Side-chain choices in a minibinder for a cation uptake regulator

This site on a cation uptake regulator from Neisseriaceae asks a binder to handle two kinds of chemistry at once. Prolines, tyrosines and a valine offer nonpolar surface to cover, but among them lie charges, hydroxyls and exposed backbone that need partners if they are to give up their water. The structures and binding effects described here are all computed, and none comes from experiment.

The target sequence is: MKTNFKQKIIEQARREDLQVTALREQVLDIVLQQSGVIKAYNVLSQMQQQSEGVLAPPTAYRALDFWADQGVLHKVAAVNGYILCSHAQHECNDHCHDHEEAEAHHSAFILVCTECGAADEQTLSHEWAALRAGVAESGFALKEEHVVLTGICKKCQK

The starting minibinder, 91 residues long, is: GEDEFNPHLLTIFAENGKIYADFIELDEDGTELSRYRIDREGAIYLVKHYKKIAEKTGDPEIVKILFKKSKDEKDQILLEEIQKEVEKLLQ

In silico complex, binder last:
């Protein structure tokens, strides 16, 4: 299962004529095993455990930015970290043909808990389209691929 | 080889009751090449990691750690606390 996701992601990057280096693939392996907020320093730590030499920290940060540019991750400034994009995790059945939702899948709401700092993605495609349209009526061109909403997660409501 | 260690700034500061750091890579002319905002735990990890790099390369200046003063008294206390922790880690 995870191997299928990894291979599809790598094939997509290669179709765009991008190089998936050994370091970029190593980071992909690490992030695909994560849940919740992914911190660059934790990724670096895991890469370091797999290496005999001391790694330069930018190698982790650049690889994470590469995968964010490819739509595998959302870079979320509010939590100083990354979240695995649910679209990258979604295994599309061979009969999934909602083309409008496919085009909107790059847009998401990121829910951040003010109590514990946990972050989660909610796609909410129709709500996102309404937000973008409403903002555009005021003449503001929304550039962001996601919107951050703060609140209290289910765990912290107990 | 290809894994050269460029000079970096790690500027640690307190804002709104929390510790952050800006991890900044510079070129030889002092131009900013990249910038990453890092939380407290990340800053501590990078201090430890750069200590290892400095030992390996023999260059203690491979990272410059700075502490940005705060006008807010509570934030300044937090900054002074992490500064002591960082200084202990660098011993």
């Amino acid at each position: 299962m995870k191997t299928n996701f990894k291979q599809k992601i790598i094939e997509q990057a290669r179709r765009e004529d991008l190089q998936v280096t050994a370091l970029r693939e190593q980071v992909l392996d690490i992030v695909l095993q994560q849940s919740g907020v992914i911190k660059a320093y934790n990724v670096l730590s895991q890469m370091q455990q797999q290496s005999e030499g001391v790694l330069a920290p930018p190698t982790a940060y650049r690889a994470l930015d590469f995968w964010a540019d490819q739509g595998v991750l959302h870079k979320v400034a509010a939590v100083n970290g990354y979240i695995l994009c649910s679209h990258a995790q979604h295994e599309c059945n061979d009969h999934c043909h909602d083309h409008e939702e496919a085009e909107a899948h790059h847009s998401a709401f990121i829910l951040v808990c003010t109590e514990c700092g946990a972050a989660d993605e909610q796609t909410l495609s129709h709500e996102w389209a309404a937000l973008r349209a409403g903002v555009a009526e005021s003449g503001f061109a929304l550039k962001e691929e996601h919107v951050v909403l703060t609140g209290i997660c289910k765990k912290c409501q107990k | 080889g290809e894994d050269e260690f460029n000079p970096h700034l790690l500027t640690i500061f307190a804002e709104n009751g929390k510790i952050y750091a800006d991890f900044i890579e510079l070129d030889e002319d002092g131009t900013e090449l990249s910038r990453y905002r890092i939380d407290r735990e990340g800053a501590i990890y990078l201090v430890k990691h750069y200590k290892k790099i400095a030992e390996k390369t023999g260059d203690p200046e491979i990272v410059k750690i700075l502490f940005k003063k705060s006008k807010d008294e509570k934030d300044q206390i937090l900054l002074e606390e992490i500064q002591k922790e960082v200084e202990k880690l660098l011993q």

The binder meets the target with three strands, its first helix and a couple of loops. Each trial makes one substitution in the current lead, which at first is this starting design.

Trial 1 is L46F, in the binder's first helix, where leucine rests against the target's P57. Relative to the current lead, the substitution is predicted to disfavor complex formation. The variant cannot be placed on the target with confidence, so I can only suspect that the ring is too bulky for this spot. Leucine stays.

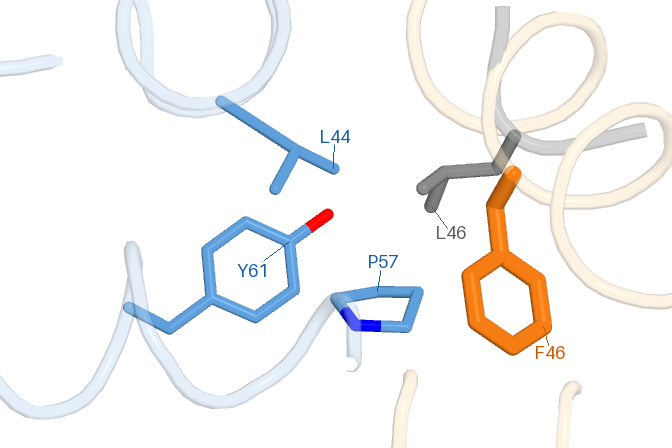
L46F beside the target's L44, P57 and Y61, with the old side chain gray, the new one orange and target residues blue. The close-ups each come from a single predicted structure, whose polar contacts are dashed; some don't hold up in repeat predictions, and the text doesn't count them.

Trial 2, D39H, changes a loop aspartate that forms a salt bridge with the target's K39 and touches its Y41. If you make this substitution, predicted binding goes down. No reliable pose emerges, but a mostly neutral histidine would be a poor replacement for a carboxylate next to lysine. Aspartate is kept.

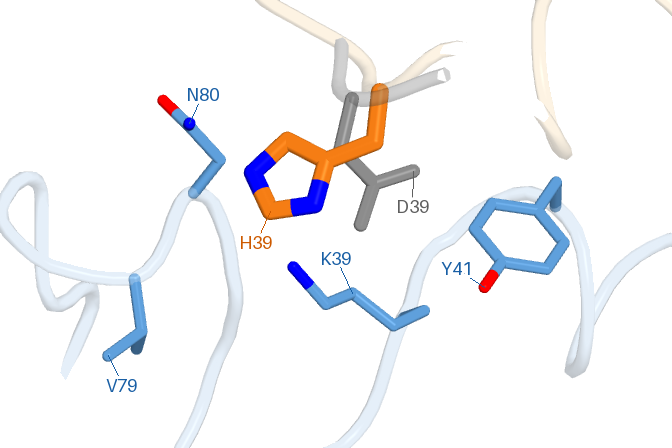
D39H with the target's K39, Y41, V79 and N80.

Trial 3 is F23M, on the second strand, where phenylalanine lies against the target's P57, P58 and Y61. This variant is expected to bind better, and it becomes the current lead. Methionine touches the same residues, although the binder's R37 loses contact with the target's N80. A slim, flexible chain probably follows this uneven surface more easily than a rigid ring.

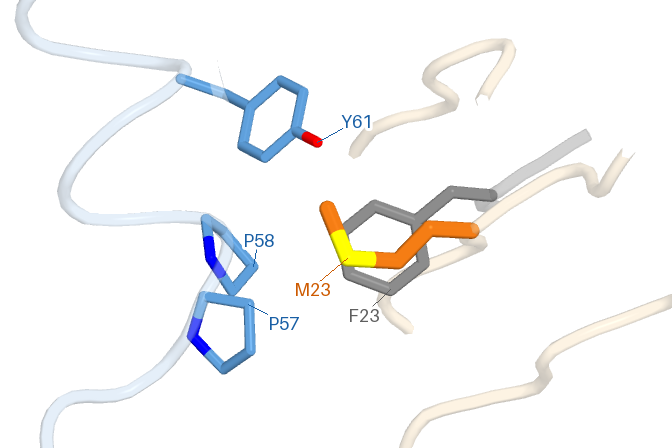
F23M with the target's P57, P58 and Y61.

Trial 4, E41R, reverses the charge of a first-helix glutamate that leans on the target's Y41. The way I read the prediction, this is a large loss for binding. There is no trustworthy pose to inspect. Arginine might repel the target's K39 or compete with it for the binder's D39, but that is conjecture.

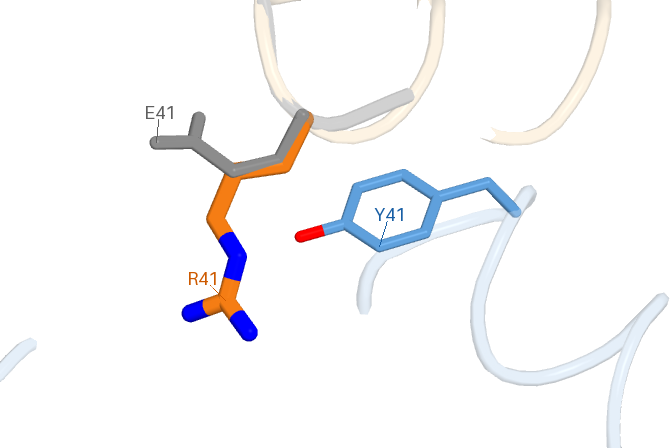
The binder's E41R beside the target's Y41.

Trial 5 is H49T, further along that helix. The histidine touches the target's Q48, V54 and P57 and hydrogen bonds to the backbone of its L55. As modelled, the substitution leaves the binder holding less tightly. Threonine keeps only the P57 contact, presumably because it is too short to reach the target's loop.

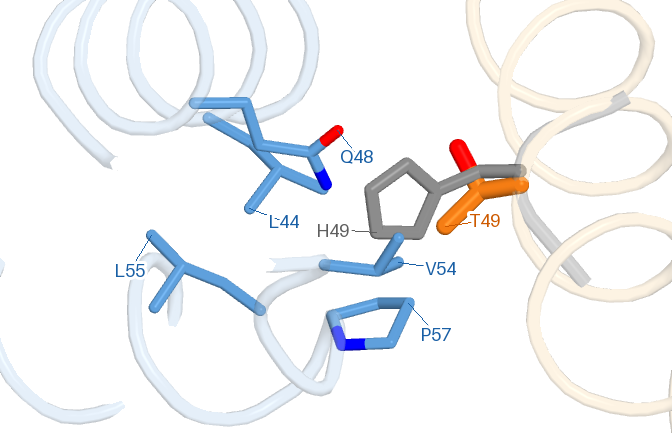
H49T with the target's L44, Q48, V54, L55 and P57.

Trial 6, I12L, alters a first-strand residue with no persistent target contact. If tested, it is expected to come out about level with the current lead. Leucine does not engage the target either, and a new hydrogen bond from the binder's E41 to the target's Y41 brings no evident benefit. Isoleucine stays.

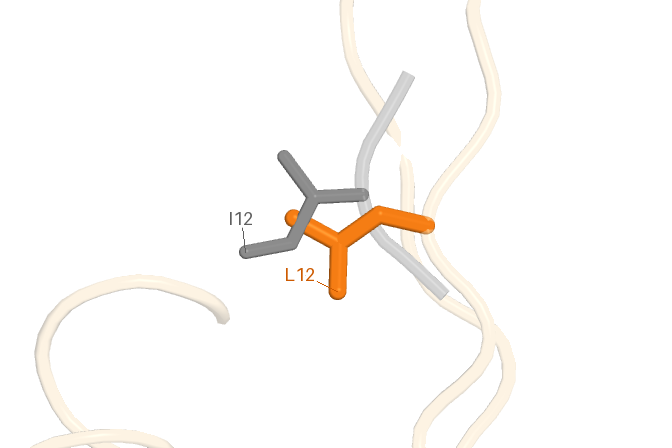
I12L, with no target residue near enough to draw.

Trial 7 is H8W, also on the first strand, where histidine sits against the target's P58. Compared with the current lead, it seems to disfavor the modelled complex. Tryptophan touches P57 instead, and the binder's H49 loses contact with the target's V54. The larger ring may be unable to settle where histidine does.

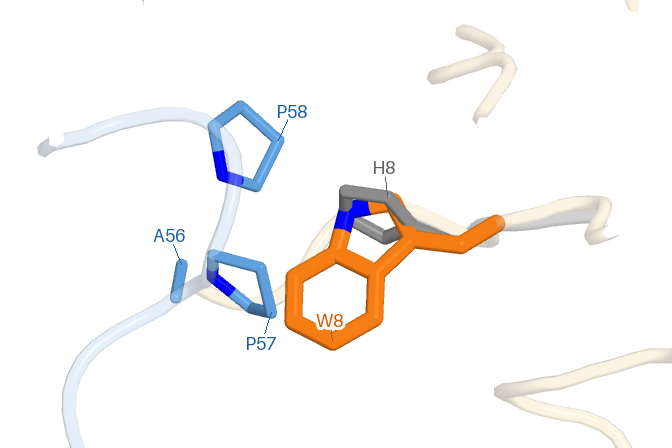
H8W with the target's A56, P57 and P58.

Trial 8, K56Y, replaces a first-helix lysine that lies against the target's V54. Make this substitution and computed binding goes up, so it joins F23M in the current lead. Tyrosine meets the same valine, while the binder's H49 lets go of it. An aromatic face is plausibly a better cover for valine than a mobile, charged chain. That H49 contact also disappears with H8W, so its loss alone says little about the outcome.

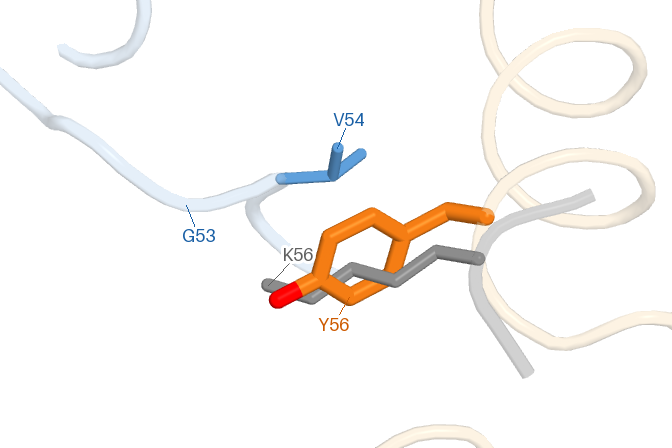
K56Y with the target's G53 and V54.

Trial 9 is E4K, in the loop near the binder's amino terminus, where glutamate has no regular partner on the target. The variant is predicted to bind about equally well and is not carried forward. Lysine finds no partner either, which suggests that charge matters little here.

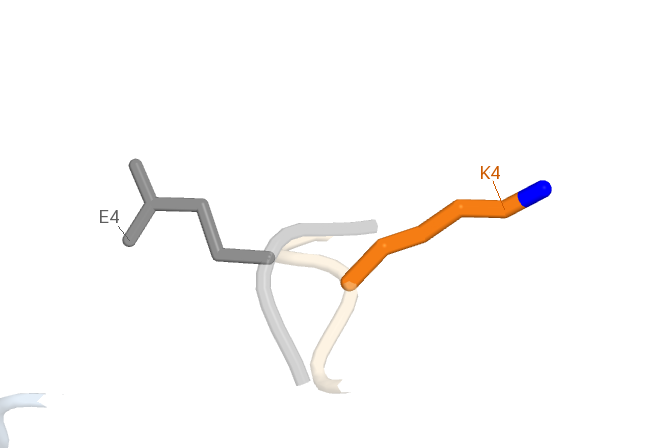
E4K, with no target residue within drawing distance.

Trial 10, Y20L, changes a second-strand tyrosine that only grazes the target's N80. As I see the computed result, this is a large loss for binding. Leucine makes no lasting target contact, the binder shifts position, and its F5 comes off the target's V54. So faint an original contact does not explain so large an effect. The tyrosine may instead support the binder's own structure.

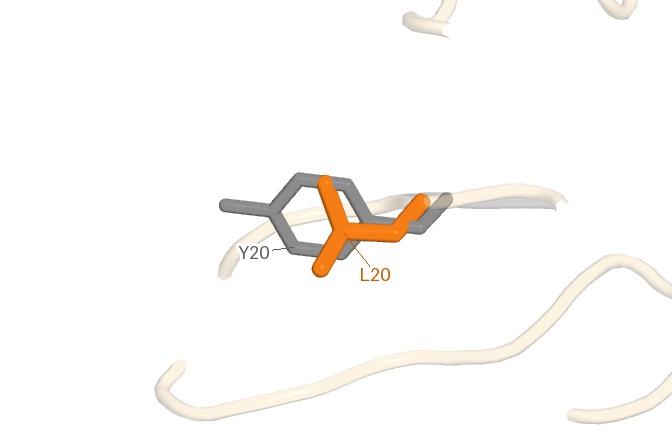
Y20L, with the old binder laid onto the new pose and no target residue close enough to show.

Trial 11 is F5A, at a loop phenylalanine that covers the target's V54 and A56. The prediction is that it leaves the binder less tightly bound. Alanine has no consistent contact with the target, and the likely cost is the nonpolar surface that the ring had buried.

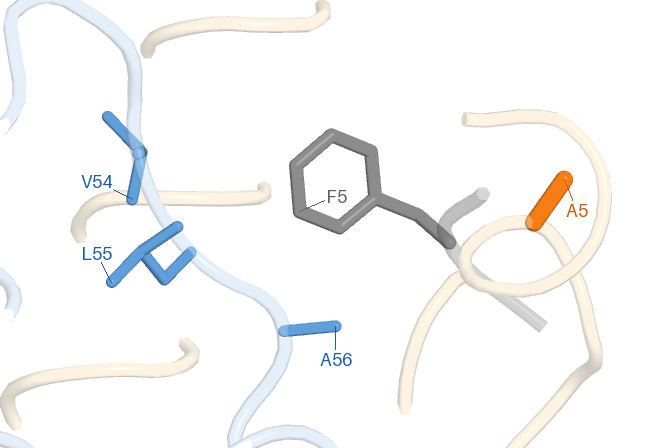
F5A with the target's V54, L55 and A56.

Trial 12, I38Q, puts an amide on the third strand, where isoleucine touches the target's Y61. In a binding test, it is predicted to come out ahead of the current lead, and it is carried forward. Glutamine keeps that contact, adds a hydrogen bond to Y61 and reaches the target's Y41. The binder's Y36 and K52 also gain contacts with the target's D65 and V54, respectively. I infer that length and a polar tip suit these tyrosines, which offer hydroxyls as well as rings.

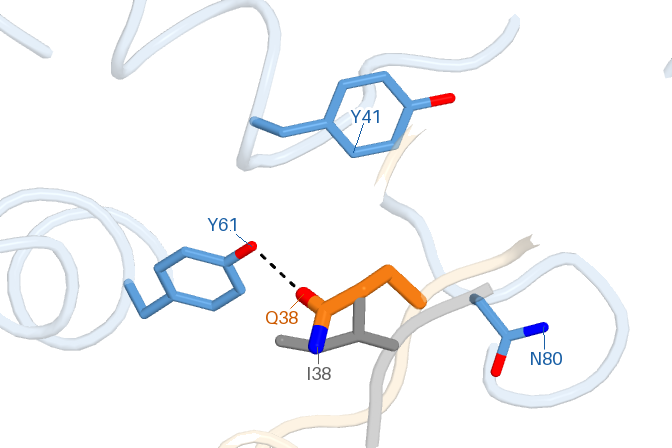
I38Q with the target's Y41, Y61 and N80.

Trial 13, Q38V, exchanges that glutamine, with its contacts to both target tyrosines, for a residue that sits comfortably in strands. Relative to the current lead, it is predicted to disfavor complex formation strongly. Valine touches only Y61, without the hydrogen bond. The binder's Y36, D39 and I53 also lose their packing against the target's D65, Y41 and P57, respectively. This again points to reach and polarity, and glutamine stays.

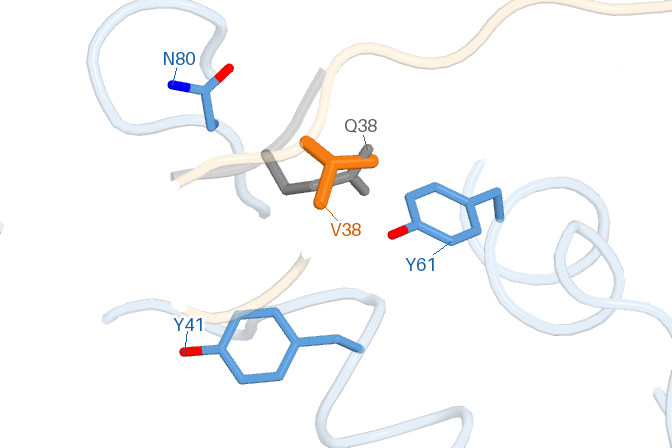
Q38V with the target's Y41, Y61 and N80.

Trial 14 is M23W, at the methionine lying across the target's P57, P58 and Y61. If you make it, predicted binding falls steeply. Tryptophan touches the same residues, but the binder's Q38 no longer packs against the target's Y41 and Y61, and the binder's D39 loses a hydrogen bond to Y41. Since phenylalanine also trails methionine, rigid bulk here probably keeps the surrounding surfaces from fitting closely.

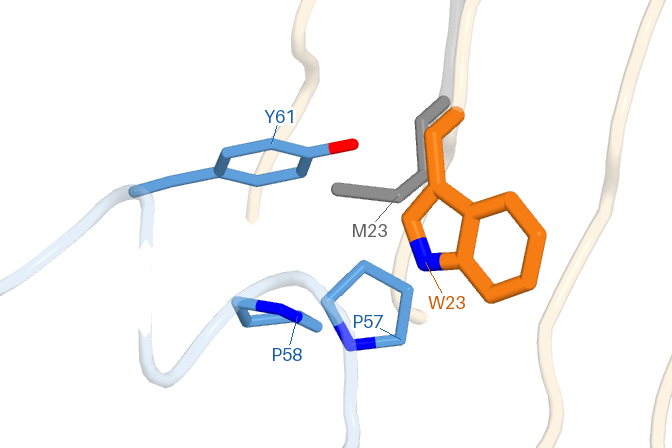
M23W with the target's P57, P58 and Y61.

Trial 15, F5W, enlarges the ring that rests on the target's V54 and A56. This variant is expected to bind worse. Tryptophan keeps both contacts and adds the target's L55, while the binder's Q38 loses touch with the target's Y41. The local contacts do not explain the decline, though with alanine also behind, phenylalanine looks about the size this spot accommodates.

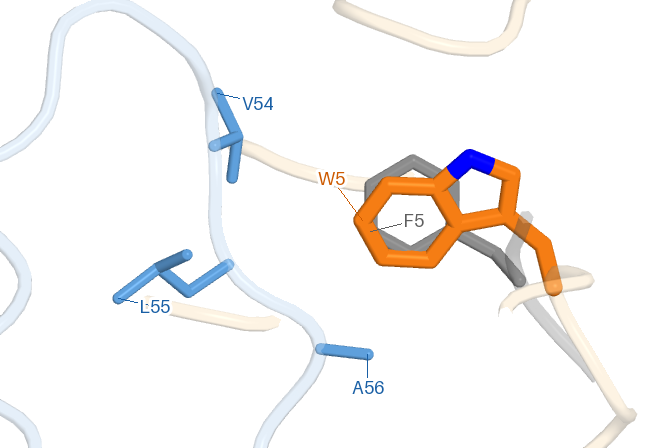
F5W with the target's V54, L55 and A56.

Trial 16 is D39Q. In the current lead, the aspartate has its salt bridge to the target's K39 and both touches and hydrogen bonds to the target's Y41. I read the prediction as a loss for binding, and aspartate stays. Glutamine hydrogen bonds to K39 and trades Y41 for the target's N80. The binder's E41 gains a hydrogen bond to Y41, but its Y36 and Q38 lose packing against the target's D65 and Y41, respectively. Taken with D39H, this suggests that a compact negative charge is what counts here.

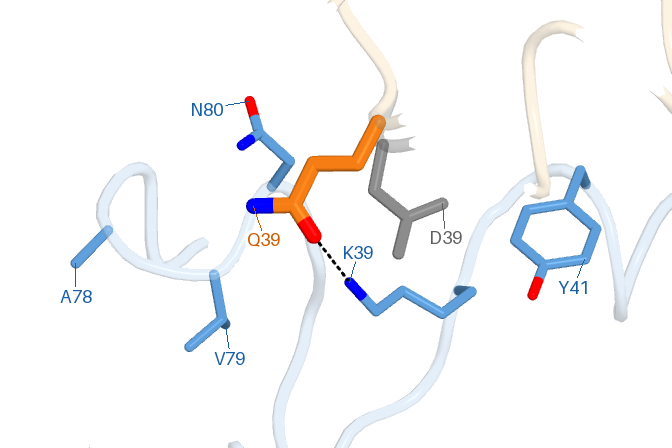
D39Q with the target's K39, Y41, A78, V79 and N80.

The best design of the series is the one from trial 12, carrying F23M, I38Q and K56Y. It is predicted to bind far better than the start, and its interface is modelled with confidence.

Its sequence is: GEDEFNPHLLTIFAENGKIYADMIELDEDGTELSRYRQDREGAIYLVKHYKKIAEYTGDPEIVKILFKKSKDEKDQILLEEIQKEVEKLLQ

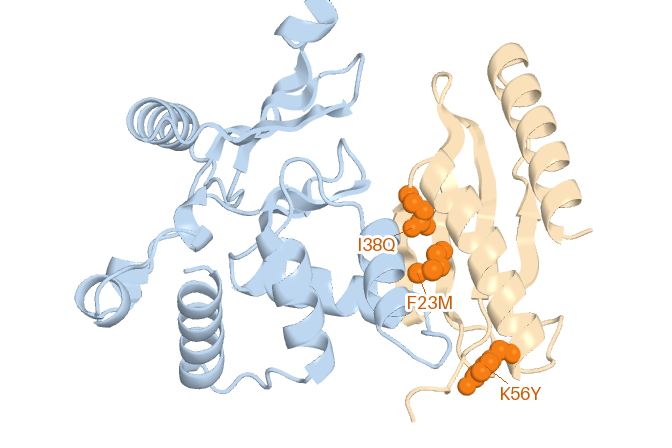
The whole final complex, with the target pale blue, the binder pale orange and the side chains that differ from the start as orange spheres.

For this target, the predictions favor nonpolar cover that is closely matched in size. The target's P57, P58 and Y61 are best served by a flexible methionine at binder position 23, with leucine at 46 and histidine at 8 alongside. Along the target's loop from V54 to A56, they favor phenylalanine at binder position 5, tyrosine at 56 and a histidine at 49 that can reach the backbone.

On the polar side, they favor glutamine at binder position 38 to span the target's Y41 and Y61, aspartate at 39 to pair with its K39, and glutamate over arginine at 41. The binder's E25 and Y36 pair with the target's R62 and D65, though no trial varies them. Binder positions 4 and 12 tolerate the substitutions tried, whereas Y20 is worth keeping despite its slight contact. What the predictions argue against is bulkier rings at 5, 8, 23 and 46, shorter side chains at 5, 38 and 49, and giving up the negative charge that faces the target's K39.